Researcher: A tryptophan next to the C-terminal proline marks this site on a SUKH-3 domain-containing protein from Nocardiopsis. The binder is a 64-residue minibinder with two helices joined by a loop.

The target sequence is MSSDALGAMKSAGWYSGIFLKDAESWYGELCGMGYAENQLALEFLQELGGLVVGPVENEDAYFINYEPLNVDPFSADAMGVSFFEEMSVLVQEPCFPVGEWLSYSSVFLTVSGRMMAGGLGYVWLLGDSPEEGVQQAVMADRDLVCIHADNGLPPWP

The starting binder is MSEKEKFLKLFIEKLKEDLEKLPERVKESKEGYRKDLTEEEIFIMIAERYLRALKRAIEYAKSD

Computed backbone of the complex, before any changes:
């Protein structure tokens, strides 16, 4: 993780060795709503749950990013379990809500640890791991990969 | 029509489709996790996301 992204995490309240005790309760509630168990999502929430990270002003950014990564699985869940069931079919593995990003997108982790953002007919790949996903969401330091766009929608940064 | 104008037209059309689903999403959220909020409060939460998204789409479409 770059020093700027790490700085944004620290500014939001993260520190090395952080463990958010409430995350297990949040995780349990979400599983009770119907989300499949996801150990990586639990660990992510234990590290970053409840934090609002970035964005970082980055002159070398690959796309314009106005919004922080808001690690609030309940805000993501406002779209409902059926939305994430649709995402799970589309990406072909179970998806667990972890936050909000990019105005309209709900951020989720797949069971394999891919971090993605979905909404309004788009699905973006933020990273192949939670660390990579946070880096991208905060820094916009590489092209934003479009996994899916509904009929006729062009990819949009 | 420019690519950005075409994008904005399609984005608005998609936004309308998602708005039509909003009553069902609010009901699902209220019955699931958001028991402590009213349906109006949940509606406002989602509507604010859509308003921010629309503003961002317009800014993109008008940029050079």
């Amino acid at each position: 993780m770059s020093s700027d992204a790490l700085g944004a995490m620290k500014s939001a309240g993260w520190y090395s060795g952080i463990f958010l005790k409430d995350a297990e309760s949040w995780y349990g509630e979400l599983c009770g709503m119907g989300y499949a168990e996801n150990q990586l999502a639990l660990e992510f929430l234990q590290e970053l749950g409840g934090l609002v990270v970035g964005p970082v002003e980055n002159e070398d950014a690959y796309f314009i990013n106005y919004e922080p990564l808001n690690v609030d699985p309940f805000s993501a869940d406002a779209m409902g379990v059926s939305f994430f069931e649709e995402m799970s079919v589309l990406v072909q593995e179970p998806c667990f809500p972890v936050g909000e990003w990019l105005s309209y997108s709900s951020v989720f982790l797949t069971v394999s640890g891919r971090m993605m953002a979905g909404g309004l007919g788009y699905v973006w790949l933020l990273g192949d791991s939670p660390e990579e996903g946070v880096q991208q969401a905060v820094m916009a330091d590489r092209d934003l990969v479009c996994i899916h766009a509904d009929n006729g929608l062009p990819p949009w940064p | 029509m420019s690519e950005k104008e075409k994008f904005l037209k399609l984005f608005i059309e998609k936004l309308k489709e998602d708005l039509e689903k909003l009553p069902e999403r609010v009901k699902e959220s209220k019955e699931g996790y958001r028991k402590d909020l009213t349906e109006e409060e949940i509606f406002i939460m989602i509507a604010e996301r859509y308003l921010r998204a629309l503003k961002r789409a317009i800014e993109y479409a008008k940029s050079d």

Modeller: Every structure and binding change here comes from computational prediction, with nothing measured.

Researcher: What does E59->K do, near the end of the binder's second helix?

Modeller: It is predicted to be neutral, so the starting design remains the parent. E59 hydrogen-bonds to target Y66, while the lysine cannot be placed reliably. That bond seems to count for little.

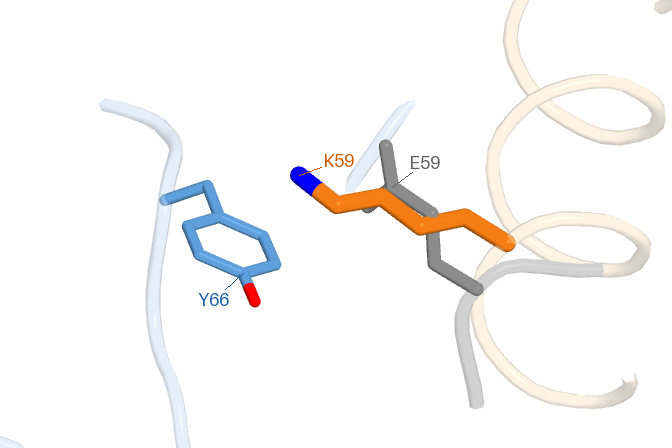
E59->K is shown beside target Y66, with the old side chain gray, the new one orange and target residues blue. Throughout, dashed lines are the polar contacts of just the one model drawn; the text counts only contacts that most of the models share.

Researcher: And K14->E/S29->N/Y33->H, across the first helix and the loop?

Modeller: Predicted binding is greatly improved, and this becomes the parent. Position 14 gives up a salt bridge and puts a like charge near target D150, but gains hydrogen bonds to target N151 and the G121 backbone. N29 still touches target A78 and now bonds to its backbone. H33 keeps the packing against target M33 and F74 and hydrogen-bonds to D77. Binder E17 also bonds to target N151, and binder K21 pairs with target E86. The added polar contacts may outweigh the repulsion, though no edit can take the credit alone.

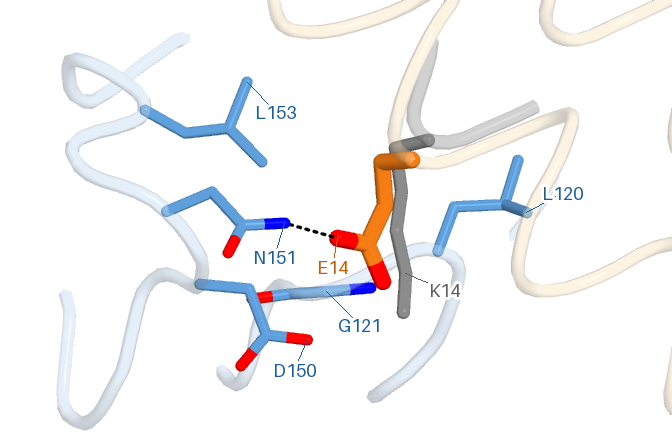
K14->E is shown among target L120, G121, D150, N151 and L153.

Researcher: How does I46->F fare in the second helix?

Modeller: It ranks lower than the parent. Phenylalanine rests against target A78, which isoleucine only grazes, but binder E14 and E17 lose their hydrogen bonds to target N151, and binder E28 loses one to target S82. The rigid ring may disturb how the helices sit.

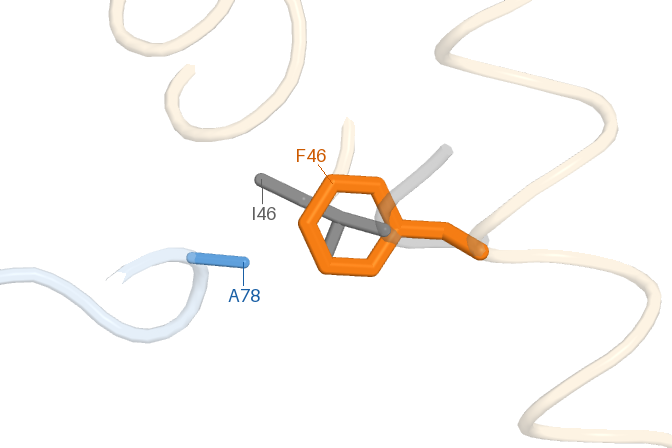
I46->F is shown beside target A78.

Researcher: What about E14->K/H33->R/R34->Y, in the first helix and loop?

Modeller: Predicted affinity falls sharply. K14 recovers the salt bridge with target D150 but loses the bonds to G121 and N151. R33 trades the bond to target D77 for a salt bridge with target E29, and Y34 leans on target F74 without arginine's backbone bond. The new charge pairs apparently cannot replace the lost contacts, though the edits' effects are inseparable.

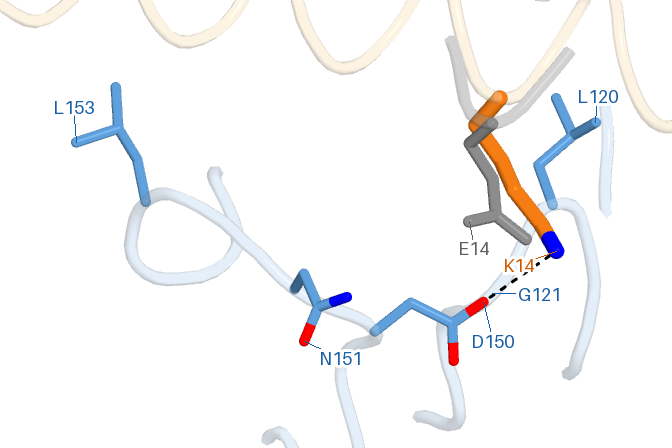
E14->K is shown with target L120, G121, D150, N151 and L153.

Researcher: What happens with R49->Y, midway along the second helix?

Modeller: It underperforms in silico. R49 forms a salt bridge with target E100 and hydrogen-bonds to S106 and the backbones of S75 and Y104. Tyrosine merely lies against target S103 and Y104. This polar patch probably suits arginine's positive charge and multiple hydrogen-bond donors.

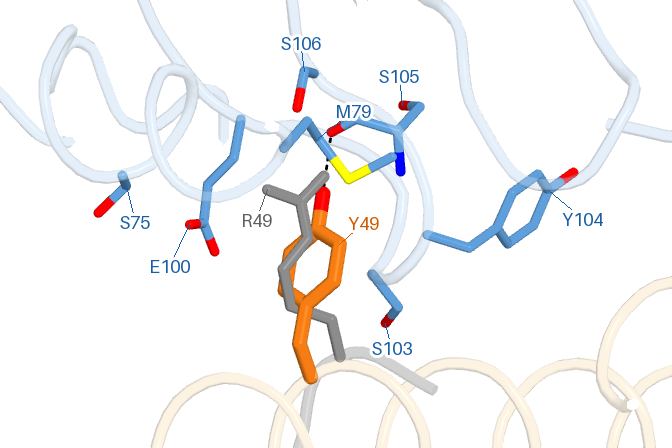
R49->Y is shown with target S75, M79, E100 and S103 through S106.

Researcher: And I46->V, a turn earlier?

Modeller: This variant ranks higher and becomes the parent. Both side chains only brush target A78, so the local contact does not explain the gain. Elsewhere, binder F11 picks up target Y122, and binder E28 bonds to the backbone of target V81.

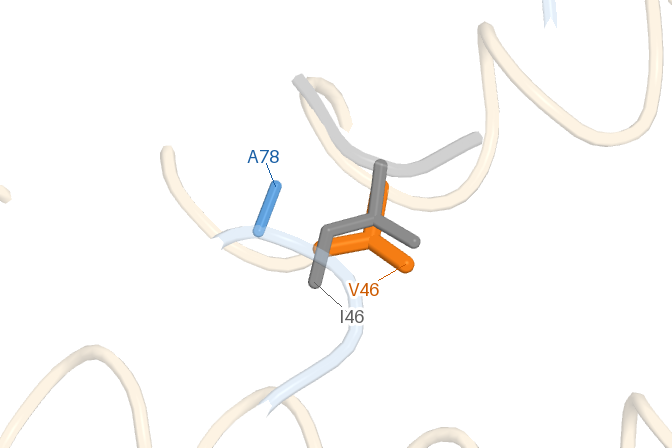
I46->V is shown next to target A78.

Researcher: What does E28->Y do, late in the first helix?

Modeller: Predicted binding is reduced. Glutamate hydrogen-bonds to target S82 and the V81 backbone, whereas tyrosine reaches target M33 and bonds to D77. Binder E14 and R34 also lose their bonds to the target backbone. A compact hydrogen-bond acceptor seems to fit better here.

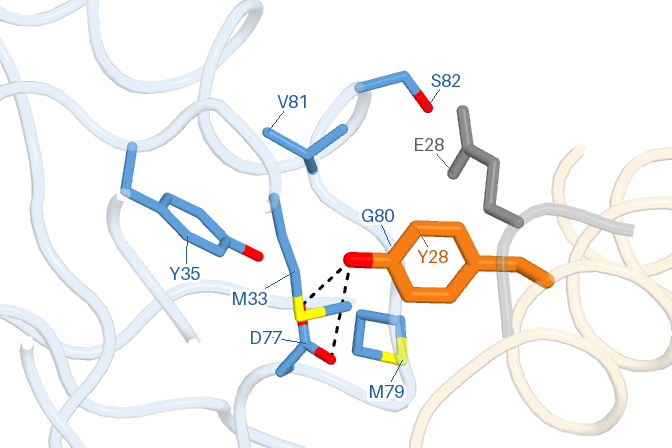
E28->Y is shown with target residues including M33, D77, G80, V81 and S82.

Researcher: How about F7->Q, early in that helix?

Modeller: Predicted affinity rises, and the edit is carried forward. Phenylalanine lies against target L153, P154 and W156. Glutamine keeps the L153 contact and hydrogen-bonds to the P154 backbone, which a phenyl ring cannot do. Binder L8, L10 and F11 gain contacts with target W156, N151 and Y104 respectively, though binder E14 loses its hold on target G121.

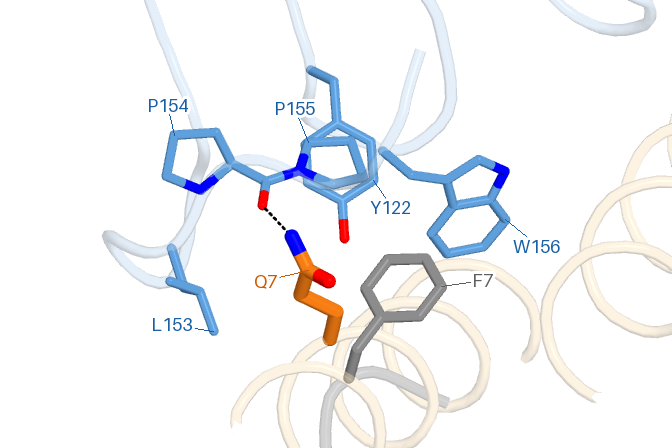
F7->Q is shown with target Y122 and L153 through W156.

Researcher: And V46->L, back in the second helix?

Modeller: It outperforms the parent in silico and replaces it. Leucine settles against target A78, which valine hardly reaches. Contact alone cannot be the reason, since phenylalanine also makes it, and size does not order the variants either. Leucine's shape may let it reach without unsettling other contacts.

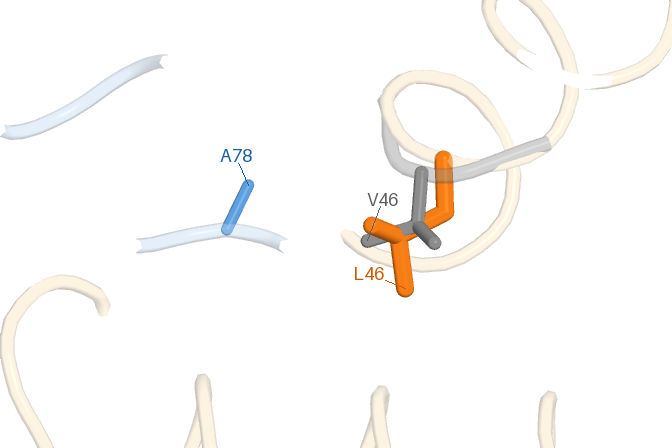
V46->L is shown alongside target A78.

Researcher: What does the reversal Q7->F do in this parent?

Modeller: It ranks far lower. The ring touches target P154 and W156, but the backbone hydrogen bond goes, along with the contacts that binder L8, L10 and F11 gain with glutamine. This suggests that Q7 helps seat the neighboring stretch of helix.

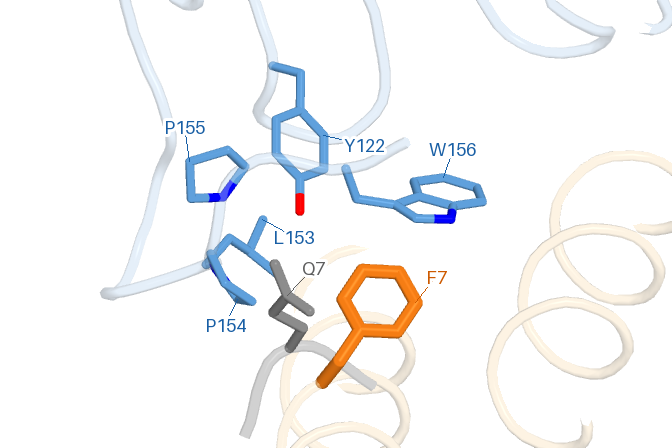
Q7->F is shown with target Y122 and L153 through W156.

Researcher: And Q7->M at the same position?

Modeller: That is predicted to be strongly deleterious. Methionine contacts target P155 and W156 without bonding to P154, and binder F11 and L15 lose their packing against target Y122 and L120. Methionine resembles glutamine in length and flexibility, so the amide is probably what matters.

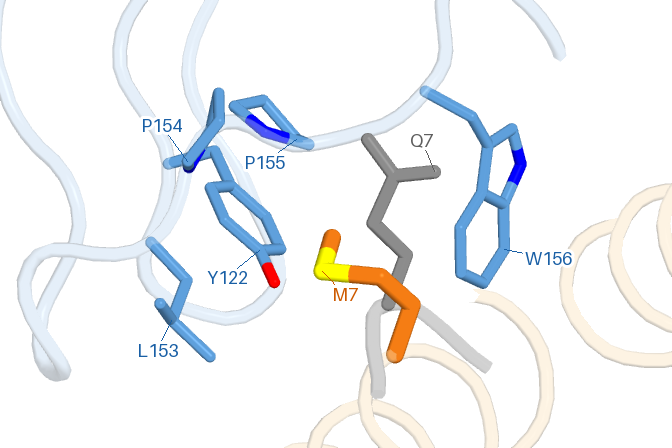
Q7->M is shown near target Y122 and L153 through W156.

Researcher: What about Q7->F/R25->W/R52->Q, spanning both helices?

Modeller: Predicted binding is greatly reduced. F7 again lacks the bond to target P154. W25 preserves arginine's packing and backbone bond at target M79, while Q52 loses the salt bridge with target E100 and the bond to the S103 backbone. Q7->F is very costly alone, so this says little about the other two edits.

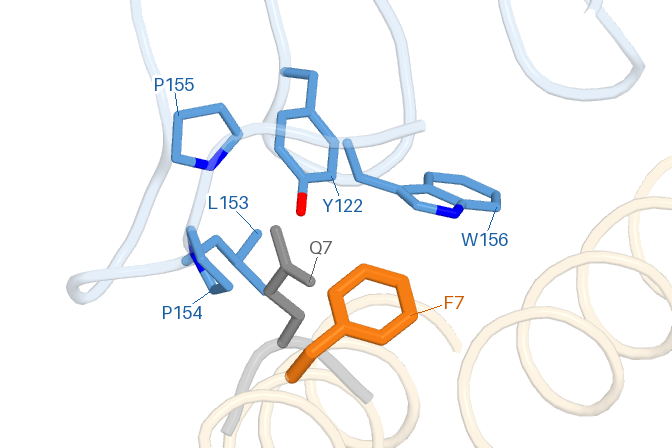
The Q7->F edit of this variant is shown with target Y122 and L153 through W156.

Researcher: How does D18->L fare, in the middle of the first helix?

Modeller: It underperforms by a wide margin in silico. Aspartate sits against target L120. Leucine might seem a natural partner for that hydrophobic residue, but its placement is uncertain, and the contacts do not explain the drop.

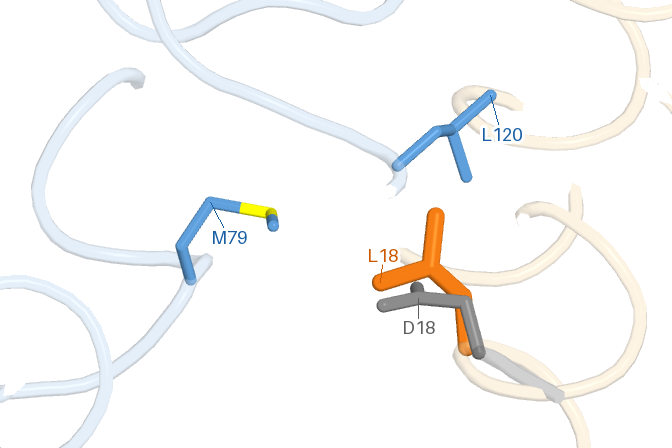
D18->L is shown with target M79 and L120, with the variant laid onto the parent's pose.

Researcher: And F11->I/R25->I/R49->F, across the two helices?

Modeller: Predicted affinity falls steeply. F11 contacts target Y104, L120, Y122 and W156, of which the smaller isoleucine keeps only Y104. I25 loses the hold on target M79. F49 abandons the polar network around target E100 and lies against Y66, E67, S103 and Y104. The binder shifts its pose, perhaps because several anchors go at once.

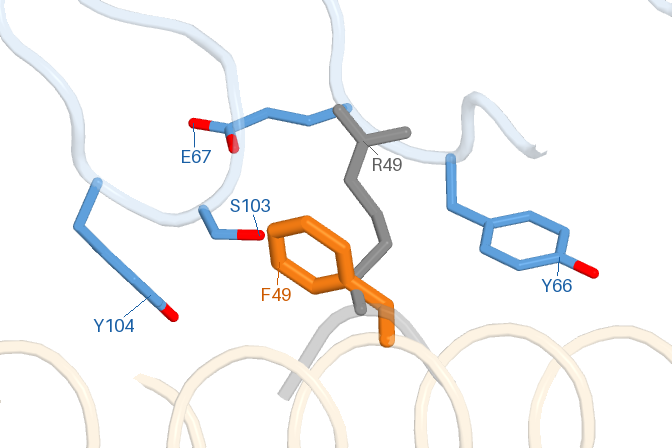
R49->F is shown with target Y66, E67, S103 and Y104, with the parent laid onto the new pose.

Researcher: What does R52->E do in the second helix?

Modeller: The variant ranks far below the parent. It loses the salt bridge with target E100 and the bond to the S103 backbone, and it places a negative charge near target E67. Lost attraction and added repulsion probably both count on this acidic surface.

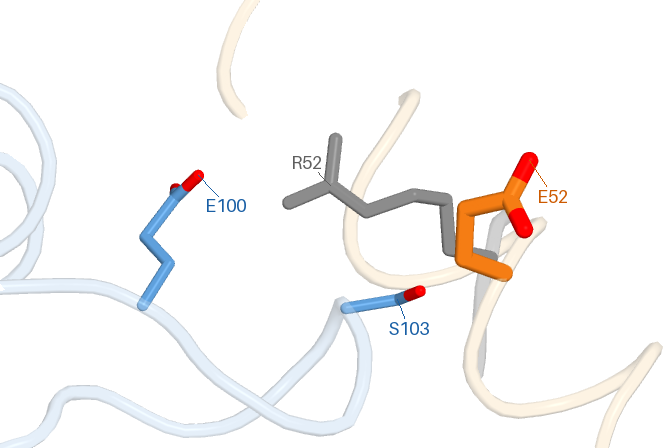
R52->E is shown with target E100 and S103.

Researcher: What about L10->Y in the first helix?

Modeller: It is predicted to be highly deleterious. Leucine touches target N151 and L153, while tyrosine keeps only N151. Farther away, binder E28 loses its bond to the target S82 backbone, and binder H33 leaves target M33. The larger ring may fit this target loop poorly.

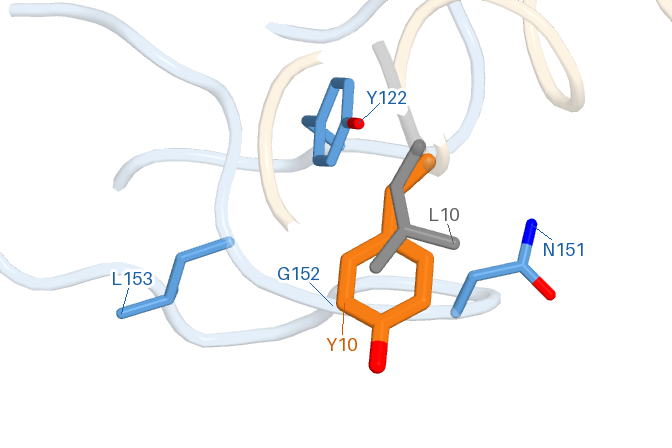
L10->Y is shown with target Y122, N151, G152 and L153.

Researcher: And F11->Y/E14->N/R34->L, in the first helix and loop?

Modeller: Predicted binding is reduced. Y11 keeps phenylalanine's packing partners and adds a backbone hydrogen bond with target Y122. N14 bonds to target Y122 and the L120 backbone instead of N151, and L34 loses the bond to the target F74 backbone. Removing the like charge near target D150 is not enough in this combination, and no single edit can be blamed.

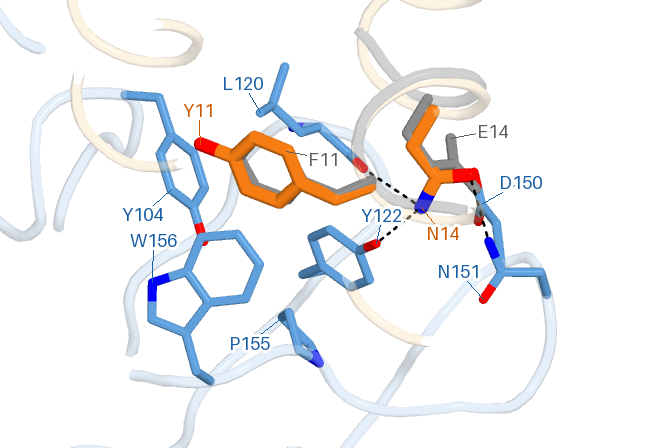
F11->Y/E14->N is shown with target residues including Y104, L120, Y122, N151 and W156.

Researcher: Which design ranks best overall?

Modeller: The one carrying F7->Q/K14->E/S29->N/Y33->H/I46->L. It ranks far above the start, and its interface is predicted with confidence.

Its sequence is MSEKEKQLKLFIEELKEDLEKLPERVKENKEGHRKDLTEEEIFIMLAERYLRALKRAIEYAKSD

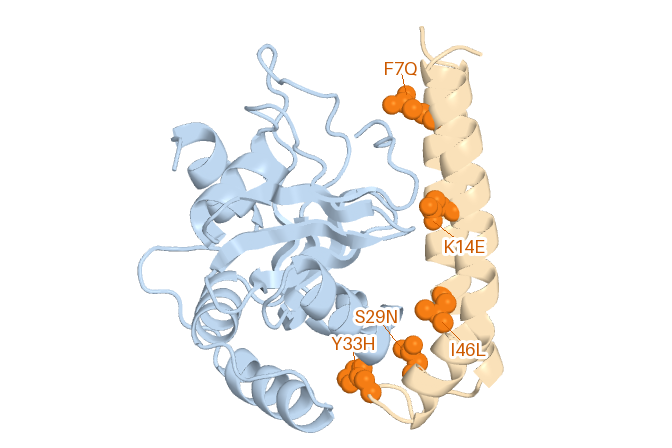
The final complex is shown with the target pale blue, the binder pale orange and the side chains that differ from the start as orange spheres.

Researcher: What does this target want from a binder?

Modeller: Along the target's C-terminal loop, the predictions favor an amide at binder position 7 to bond with the backbone, and leucine at 10. Binder F11 spans the hydrophobic patch of target Y104, L120, Y122 and W156, though it is never edited alone. Arginines at binder positions 49 and 52 suit target E100 and the nearby backbone, and leucine is the best residue tried at 46, facing target A78.

They also favor keeping binder D18 and E28, and taking the hydrogen-bonding E14, N29 and H33 as a set. They argue against hydrophobic replacements at binder positions 7 and 18, the aromatic rings tried at 10, 28, 46 and 49, and a negative charge at 52.